The binder covered a patch of a WYL domain-containing protein where several strands lay among loops, with leucines and aromatic rings set between charged and polar side chains. It was a nanobody (VHH), and each trial made one or two changes to the baseline, meaning the best design so far. All the structures and binding effects described here were predicted by computation, not measured.

Target sequence: MNNIICSAISSRKILRFYYNGGYITVEPYCHGIGRTGNELLRAFQIGGYSESGNPVHWKLFSVNKISNISITDEEFPGYRPEYNPKDPAMDKIYCCV

Starting nanobody: EVQLVESGGGLVQPGGSLRLSCAASGFISDLEYVGWFRQAPGQEREFVALIILEDDGTDYSDSAKGRFTISRDNAKNTVYLQMNSLKPEDTGVYFCAAKRYGSSDLRTGNADYWGQGTQVTVSS

Computed backbone of the complex, before any changes:
Amino acid sequence: MNNIICSAISSRKILRFYYNGGYITVEPYCHGIGRTGNELLRAFQIGGYSESGNPVHWKLFSVNKISNISITDEEFPGYRPEYNPKDPAMDKIYCCV
Amino acid sequence: EVQLVESGGGLVQPGGSLRLSCAASGFISDLEYVGWFRQAPGQEREFVALIILEDDGTDYSDSAKGRFTISRDNAKNTVYLQMNSLKPEDTGVYFCAAKRYGSSDLRTGNADYWGQGTQVTVSS
């Protein structure tokens, strides 16, 4: 999981995966370890399923809840506003935009 | 909008315990952090505890660590602060605070939403 996520972040490729009942597409920005020692993904969701009803928004994902992940051929610029590369939810950052 | 309603405050003797509740309503699915601050008369509002909703990670101020526990009940959209071994210096108004993702950190008092507060008084 770590390899595919950091590969997508470094190459600025859009990811698609299943999360909490539906498939989503995201621009992955930051991957690291949270306060519980669990792996997290900070991403901007651009489409697909949304529990909040806001499918175009910044989201934080638990990597252990991600399944069927794939890197798409689509790229993203990597300069969305409000992005913080020192994510306050993460204690250690593996890779980031 | 999000609304936060605190409850559970009161008067307690030193060494006692209280459990505060913060019930959240409205458009709450975008929240990432919920926490507690407190304010004694004549003092600045100070950070007490937070929980990160996605992974249940917690953080505490030095004065709270070891005595207070923040937790949540997803089904009730409620965050709790269990306060044990209370001391007179814990007296103050306790505020629930919540924040979406952004460039700032809840621990510094940069919250998007605040409750109206609940009074905690610790006296002999």

Numbering runs sequentially along each chain, without an antibody scheme. At the start, E32 in the binder's CDR1 loop formed a salt bridge with target R42. In CDR2, E54 reached across target L60 and S62, while D59 paired with target R35. In CDR3, Y101 rested against target R42, W58 and Y83.

Trial 1, E32W/Y101Q, ranked far worse than the starting design. Tryptophan removed the charge that had paired with target R42, and glutamine removed the ring lying against that same arginine. The variant could not be placed reliably on the target, and either change may have been responsible.

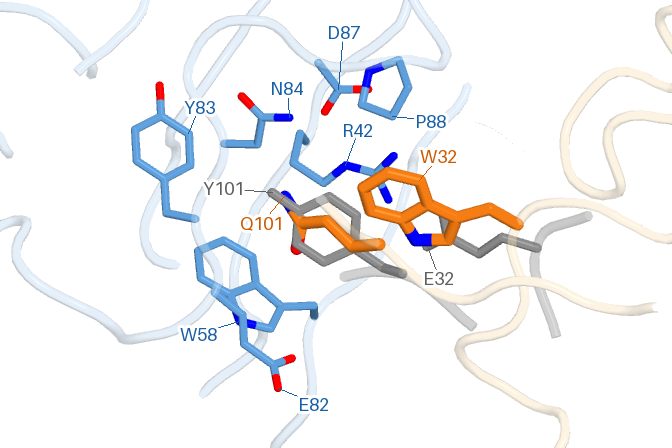
Y101Q and E32W near target R42, W58 and Y83, with old side chains in gray, new ones in orange and target residues in blue. Here and below, any dashes link polar atoms that lie close in one sampled model; the discussion ignores those that don't recur across predictions.

Trial 2 combined E32F/S103H and scored far below the baseline. Phenylalanine could not keep the salt bridge to target R42, while histidine added bulk where the binder's backbone had hydrogen-bonded to target N84. No dependable binding pose emerged. Losing E32 was common to both trials, which made it a suspect without proving the case.

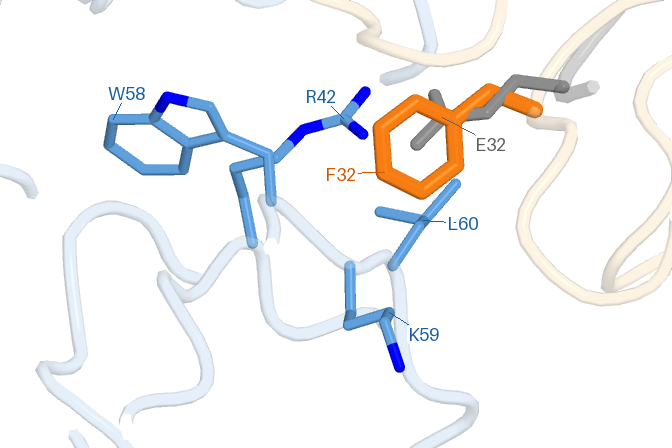
E32F beside target R42, W58, K59 and L60.

With G102S in trial 3, the nanobody was expected to be a stronger binder, and it became the baseline. The CDR3 glycine had only grazed target E82 and N84, and serine made no consistent contact, so direct interactions did not explain the gain. Elsewhere, binder I52 settled against target R35 as binder D59 lost its salt bridge there. Serine is less flexible than glycine and may have steadied the loop.

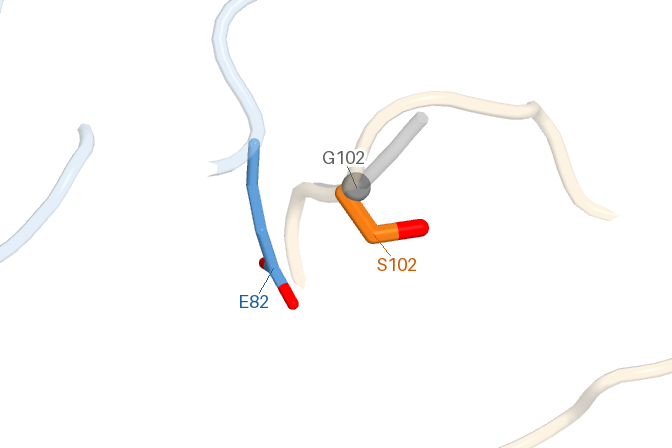
G102S near target E82.

Trial 4, S102N, ranked about level with the baseline, so serine stayed. Asparagine reached target E82, and binder T58 gained a backbone hydrogen bond to target R35, but binder I52 and E54 gave up some contacts. The gains and losses may have cancelled.

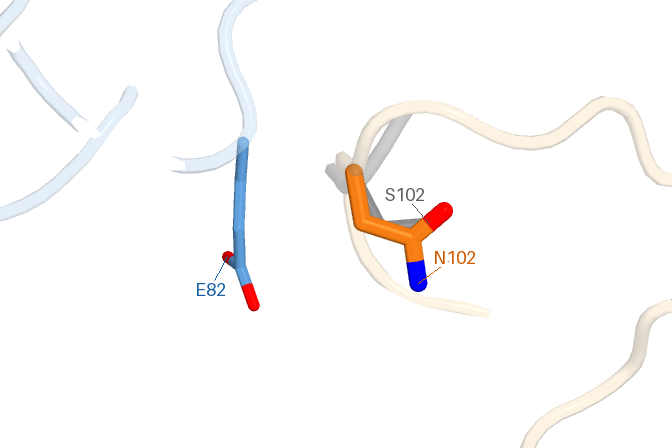
S102N near target E82.

In trial 5, S104F scored below the baseline. Both the serine and the phenylalanine at this CDR3 position merely brushed target P88. The contacts offered no clear cause, though a large hydrophobic ring with little to rest on may have been a liability.

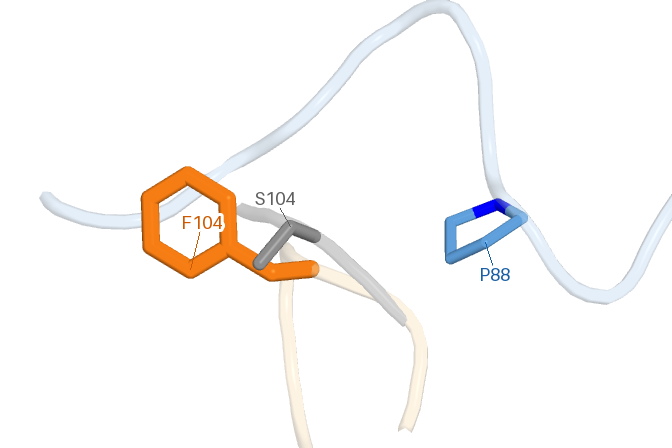
S104F beside target P88.

Trial 6 introduced E54Y/S104D, which ranked far worse. Binder E54 had hydrogen-bonded to target Y19 and S62, lain against L60 and F61, and formed a salt bridge with K65. The variant had no trustworthy pose to compare. Tyrosine might have been too bulky for that site, or aspartate poorly suited to the neighborhood of target P88, but the two effects could not be separated.

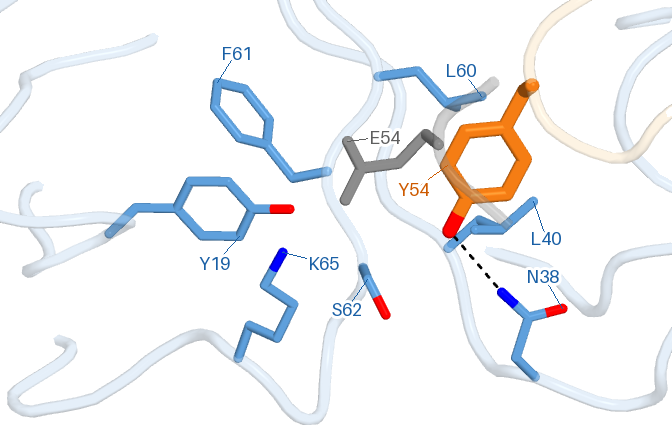
E54Y among target Y19, L40, L60, S62 and K65.

S29Y/E54I, in trial 7, scored above the baseline, and both changes were carried forward. In CDR1, Y29 still touched target S52 but lacked serine's hydrogen bond to its backbone. Binder I54 exchanged glutamate's polar network for hydrophobic contact with target L40 and L60, while binder Y33 gained a hydrogen bond to the backbone of target A89. A branched aliphatic side chain plausibly suited the leucines and avoided the cost of stripping water from a charge, although this trial isolated neither change.

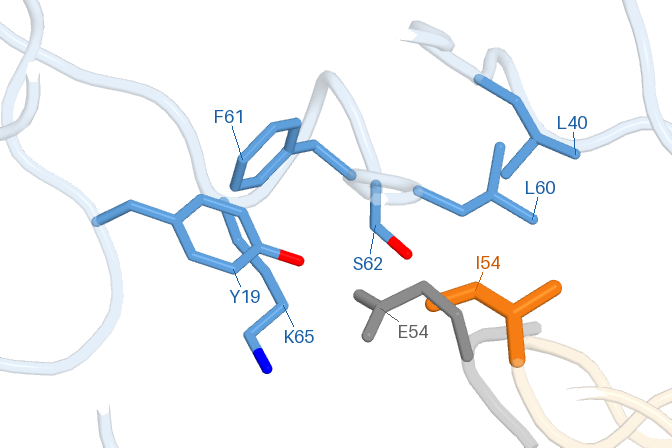
E54I among target Y19, L40, L60, S62 and K65.

Trial 8, S104T, left the ranking essentially unchanged and was not kept. Threonine skimmed target P88 just as serine had, so its extra methyl group apparently added nothing useful.

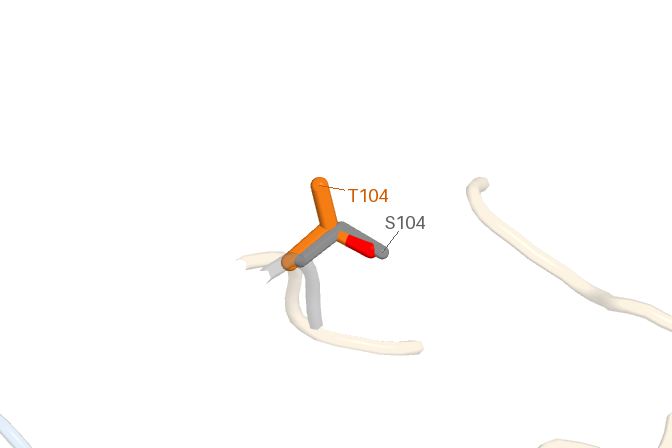
S104T, with no target residue close enough to be drawn.

After D55Y/D59A in trial 9, the design was expected to be a much weaker binder. In CDR2, D55 had hydrogen-bonded to target T36 and the backbone of R35. Tyrosine spread more widely, reaching target G34, L40 and A89, but lost the bonds to T36. Alanine, meanwhile, removed the salt bridge from binder D59 to target R35. Either loss could have mattered, and the broader contact did not rescue the pair.

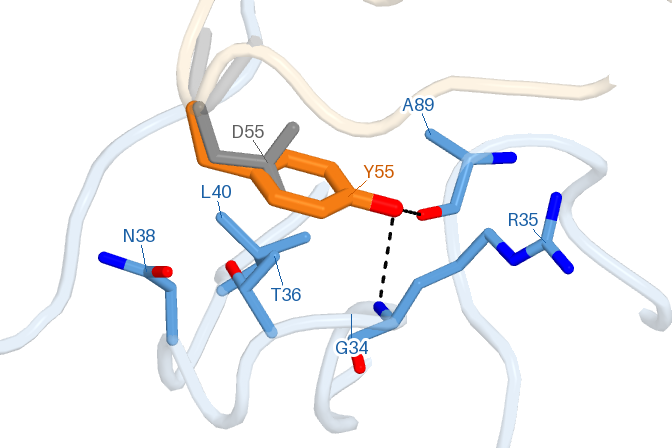
D55Y among target G34, R35, T36, N38, L40 and A89.

Trial 10, Y33F, ranked better and became the baseline. The CDR1 tyrosine had leaned on target P88 and hydrogen-bonded to the backbone of A89. Phenylalanine lost that bond but lay against both residues, and binder R107 gained a hydrogen bond to the backbone of target P88. The nonpolar proline and alanine seemed to prefer a ring without a hydroxyl.

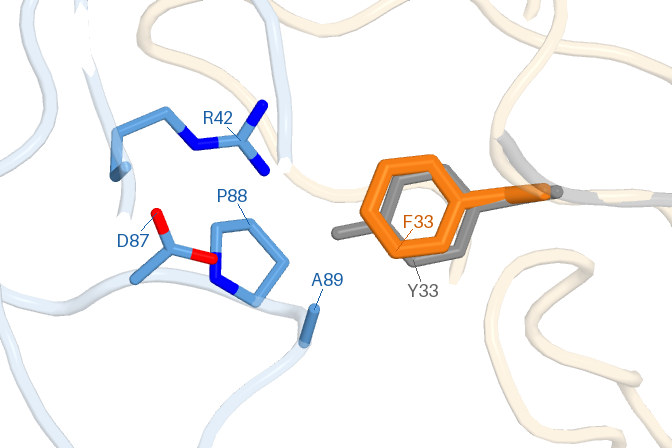
Y33F beside target R42, D87, P88 and A89.

In trial 11, E32F/T58Q scored far below the baseline. Binder T58 had held target R35 through its backbone, which glutamine could in principle also do, whereas phenylalanine could not replace the salt bridge to target R42. Once again a design lacking E32 had no reliable pose, though once again a second change came with it.

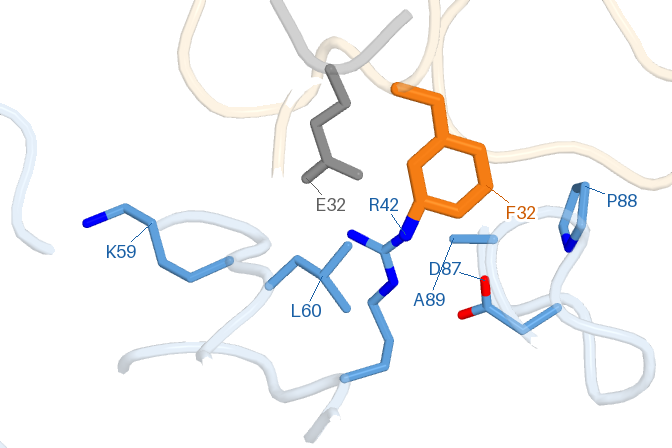
E32F near target R42, K59, L60 and P88.

Trial 12 paired F27L/Y101D and ranked worse. Binder F27, in CDR1, had hardly reached target S52, and leucine made no lasting contact. Binder Y101 had nestled against target R42, W58, Y83 and N84, with a hydrogen bond to the N84 backbone. Aspartate lost all of this and brought a negative charge near target E82, making it the likelier cause.

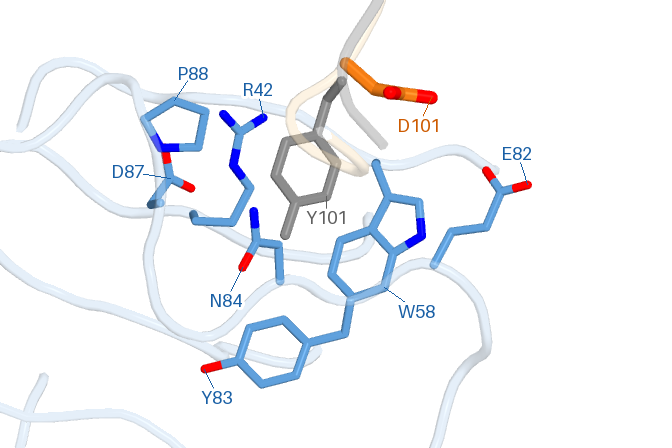
Y101D among target R42, W58, E82, Y83 and N84.

Y101V alone, in trial 13, was expected to give a weaker binder. Valine touched target K59 instead of tyrosine's partners, and binder S103 lost its hydrogen bonds to target E82. A small hydrophobic side chain apparently could not stand in for the ring.

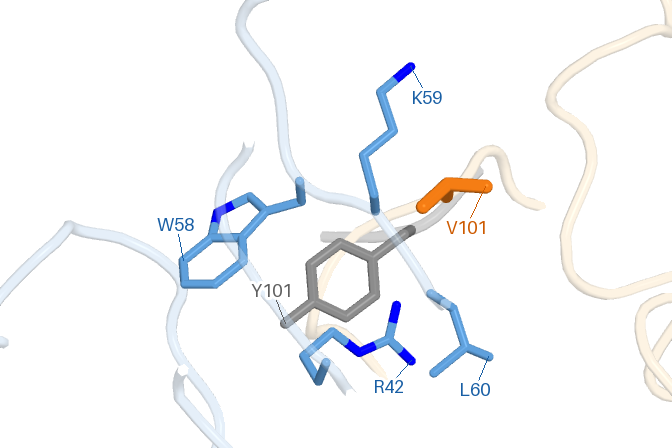
Y101V near target R42, W58, K59 and L60, with the old binder laid onto the new pose.

Trial 14, Y29A, scored about the same as the baseline, which kept its tyrosine. Alanine also touched target S52, so the ring appeared dispensable. This suggested, indirectly, that E54I had been the more useful change in trial 7.

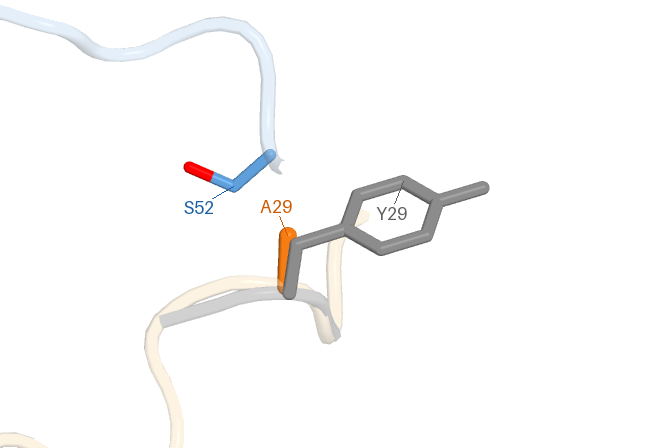
Y29A beside target S52.

F27T/T58E, in trial 15, ranked roughly alongside the baseline and was not adopted. Threonine gave up only a glancing contact with target S52. Binder E58 kept the hydrogen bond to target R35, as might be expected for a bond made by the backbone.

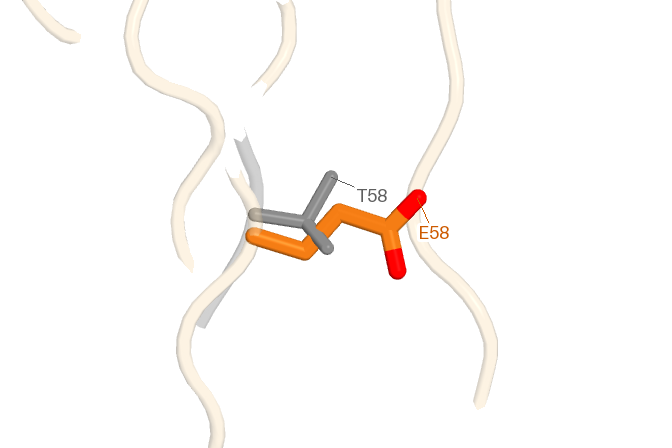
T58E, with no target residue near enough to be shown.

Trial 16, Y101F/S103D, scored far below the baseline. Phenylalanine preserved the ring's contacts but lost the hydrogen bond to the backbone of target N84. Aspartate kept its own backbone bond to N84 but lost serine's hydrogen bonds to target E82, and set one acid beside another. Ring packing alone seemed insufficient here, though the cost could not be divided between the changes.

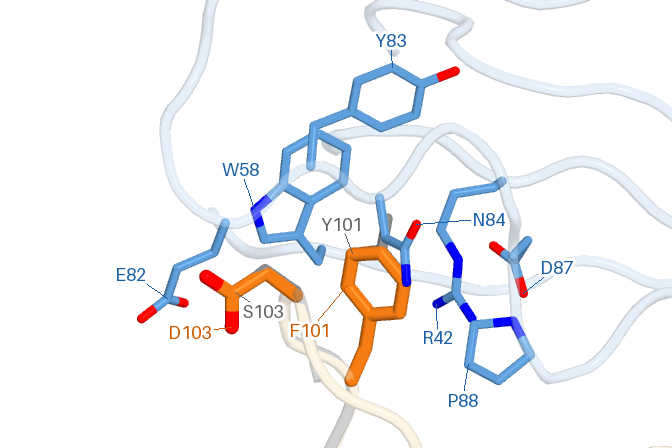
Y101F and S103D among target R42, W58, E82, Y83 and N84.

The best design overall came from trial 10. It carried S29Y/Y33F/E54I/G102S and ranked far better than the start, with a confidently predicted interface.

Final nanobody: EVQLVESGGGLVQPGGSLRLSCAASGFIYDLEFVGWFRQAPGQEREFVALIILIDDGTDYSDSAKGRFTISRDNAKNTVYLQMNSLKPEDTGVYFCAAKRYSSSDLRTGNADYWGQGTQVTVSS

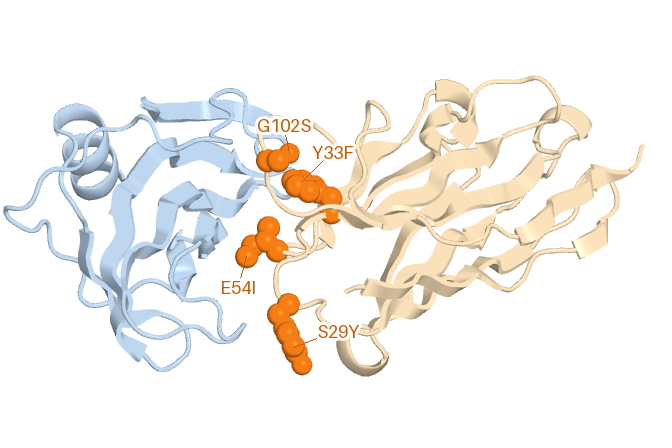
The whole final complex, with the target in pale blue, the binder in pale orange and side chains that differ from the start as orange spheres.

For this target, the predictions favored a binder that combined specific polar contacts with well-fitted hydrophobic ones. The polar side called for glutamate at binder position 32 facing target R42, and tyrosine at 101 lying against target R42, W58 and Y83 while bonding to N84. The favored designs also kept binder S103 beside target E82, binder D55 at target T36 and binder D59 at target R35, although the evidence for these three, and for E32, came only from paired changes. The hydrophobic side called for phenylalanine at binder position 33 against target P88 and A89, and probably isoleucine at 54 against target L40 and L60.

Elsewhere on the binder, serine was preferred to glycine at 102, while positions 27, 29 and 58 tolerated some variety. The predictions argued against shrinking the ring at 101 or putting phenylalanine at 104. With less certainty, they also argued against placing acids near target E82, or aromatic rings at binder positions 32, 54 and 55.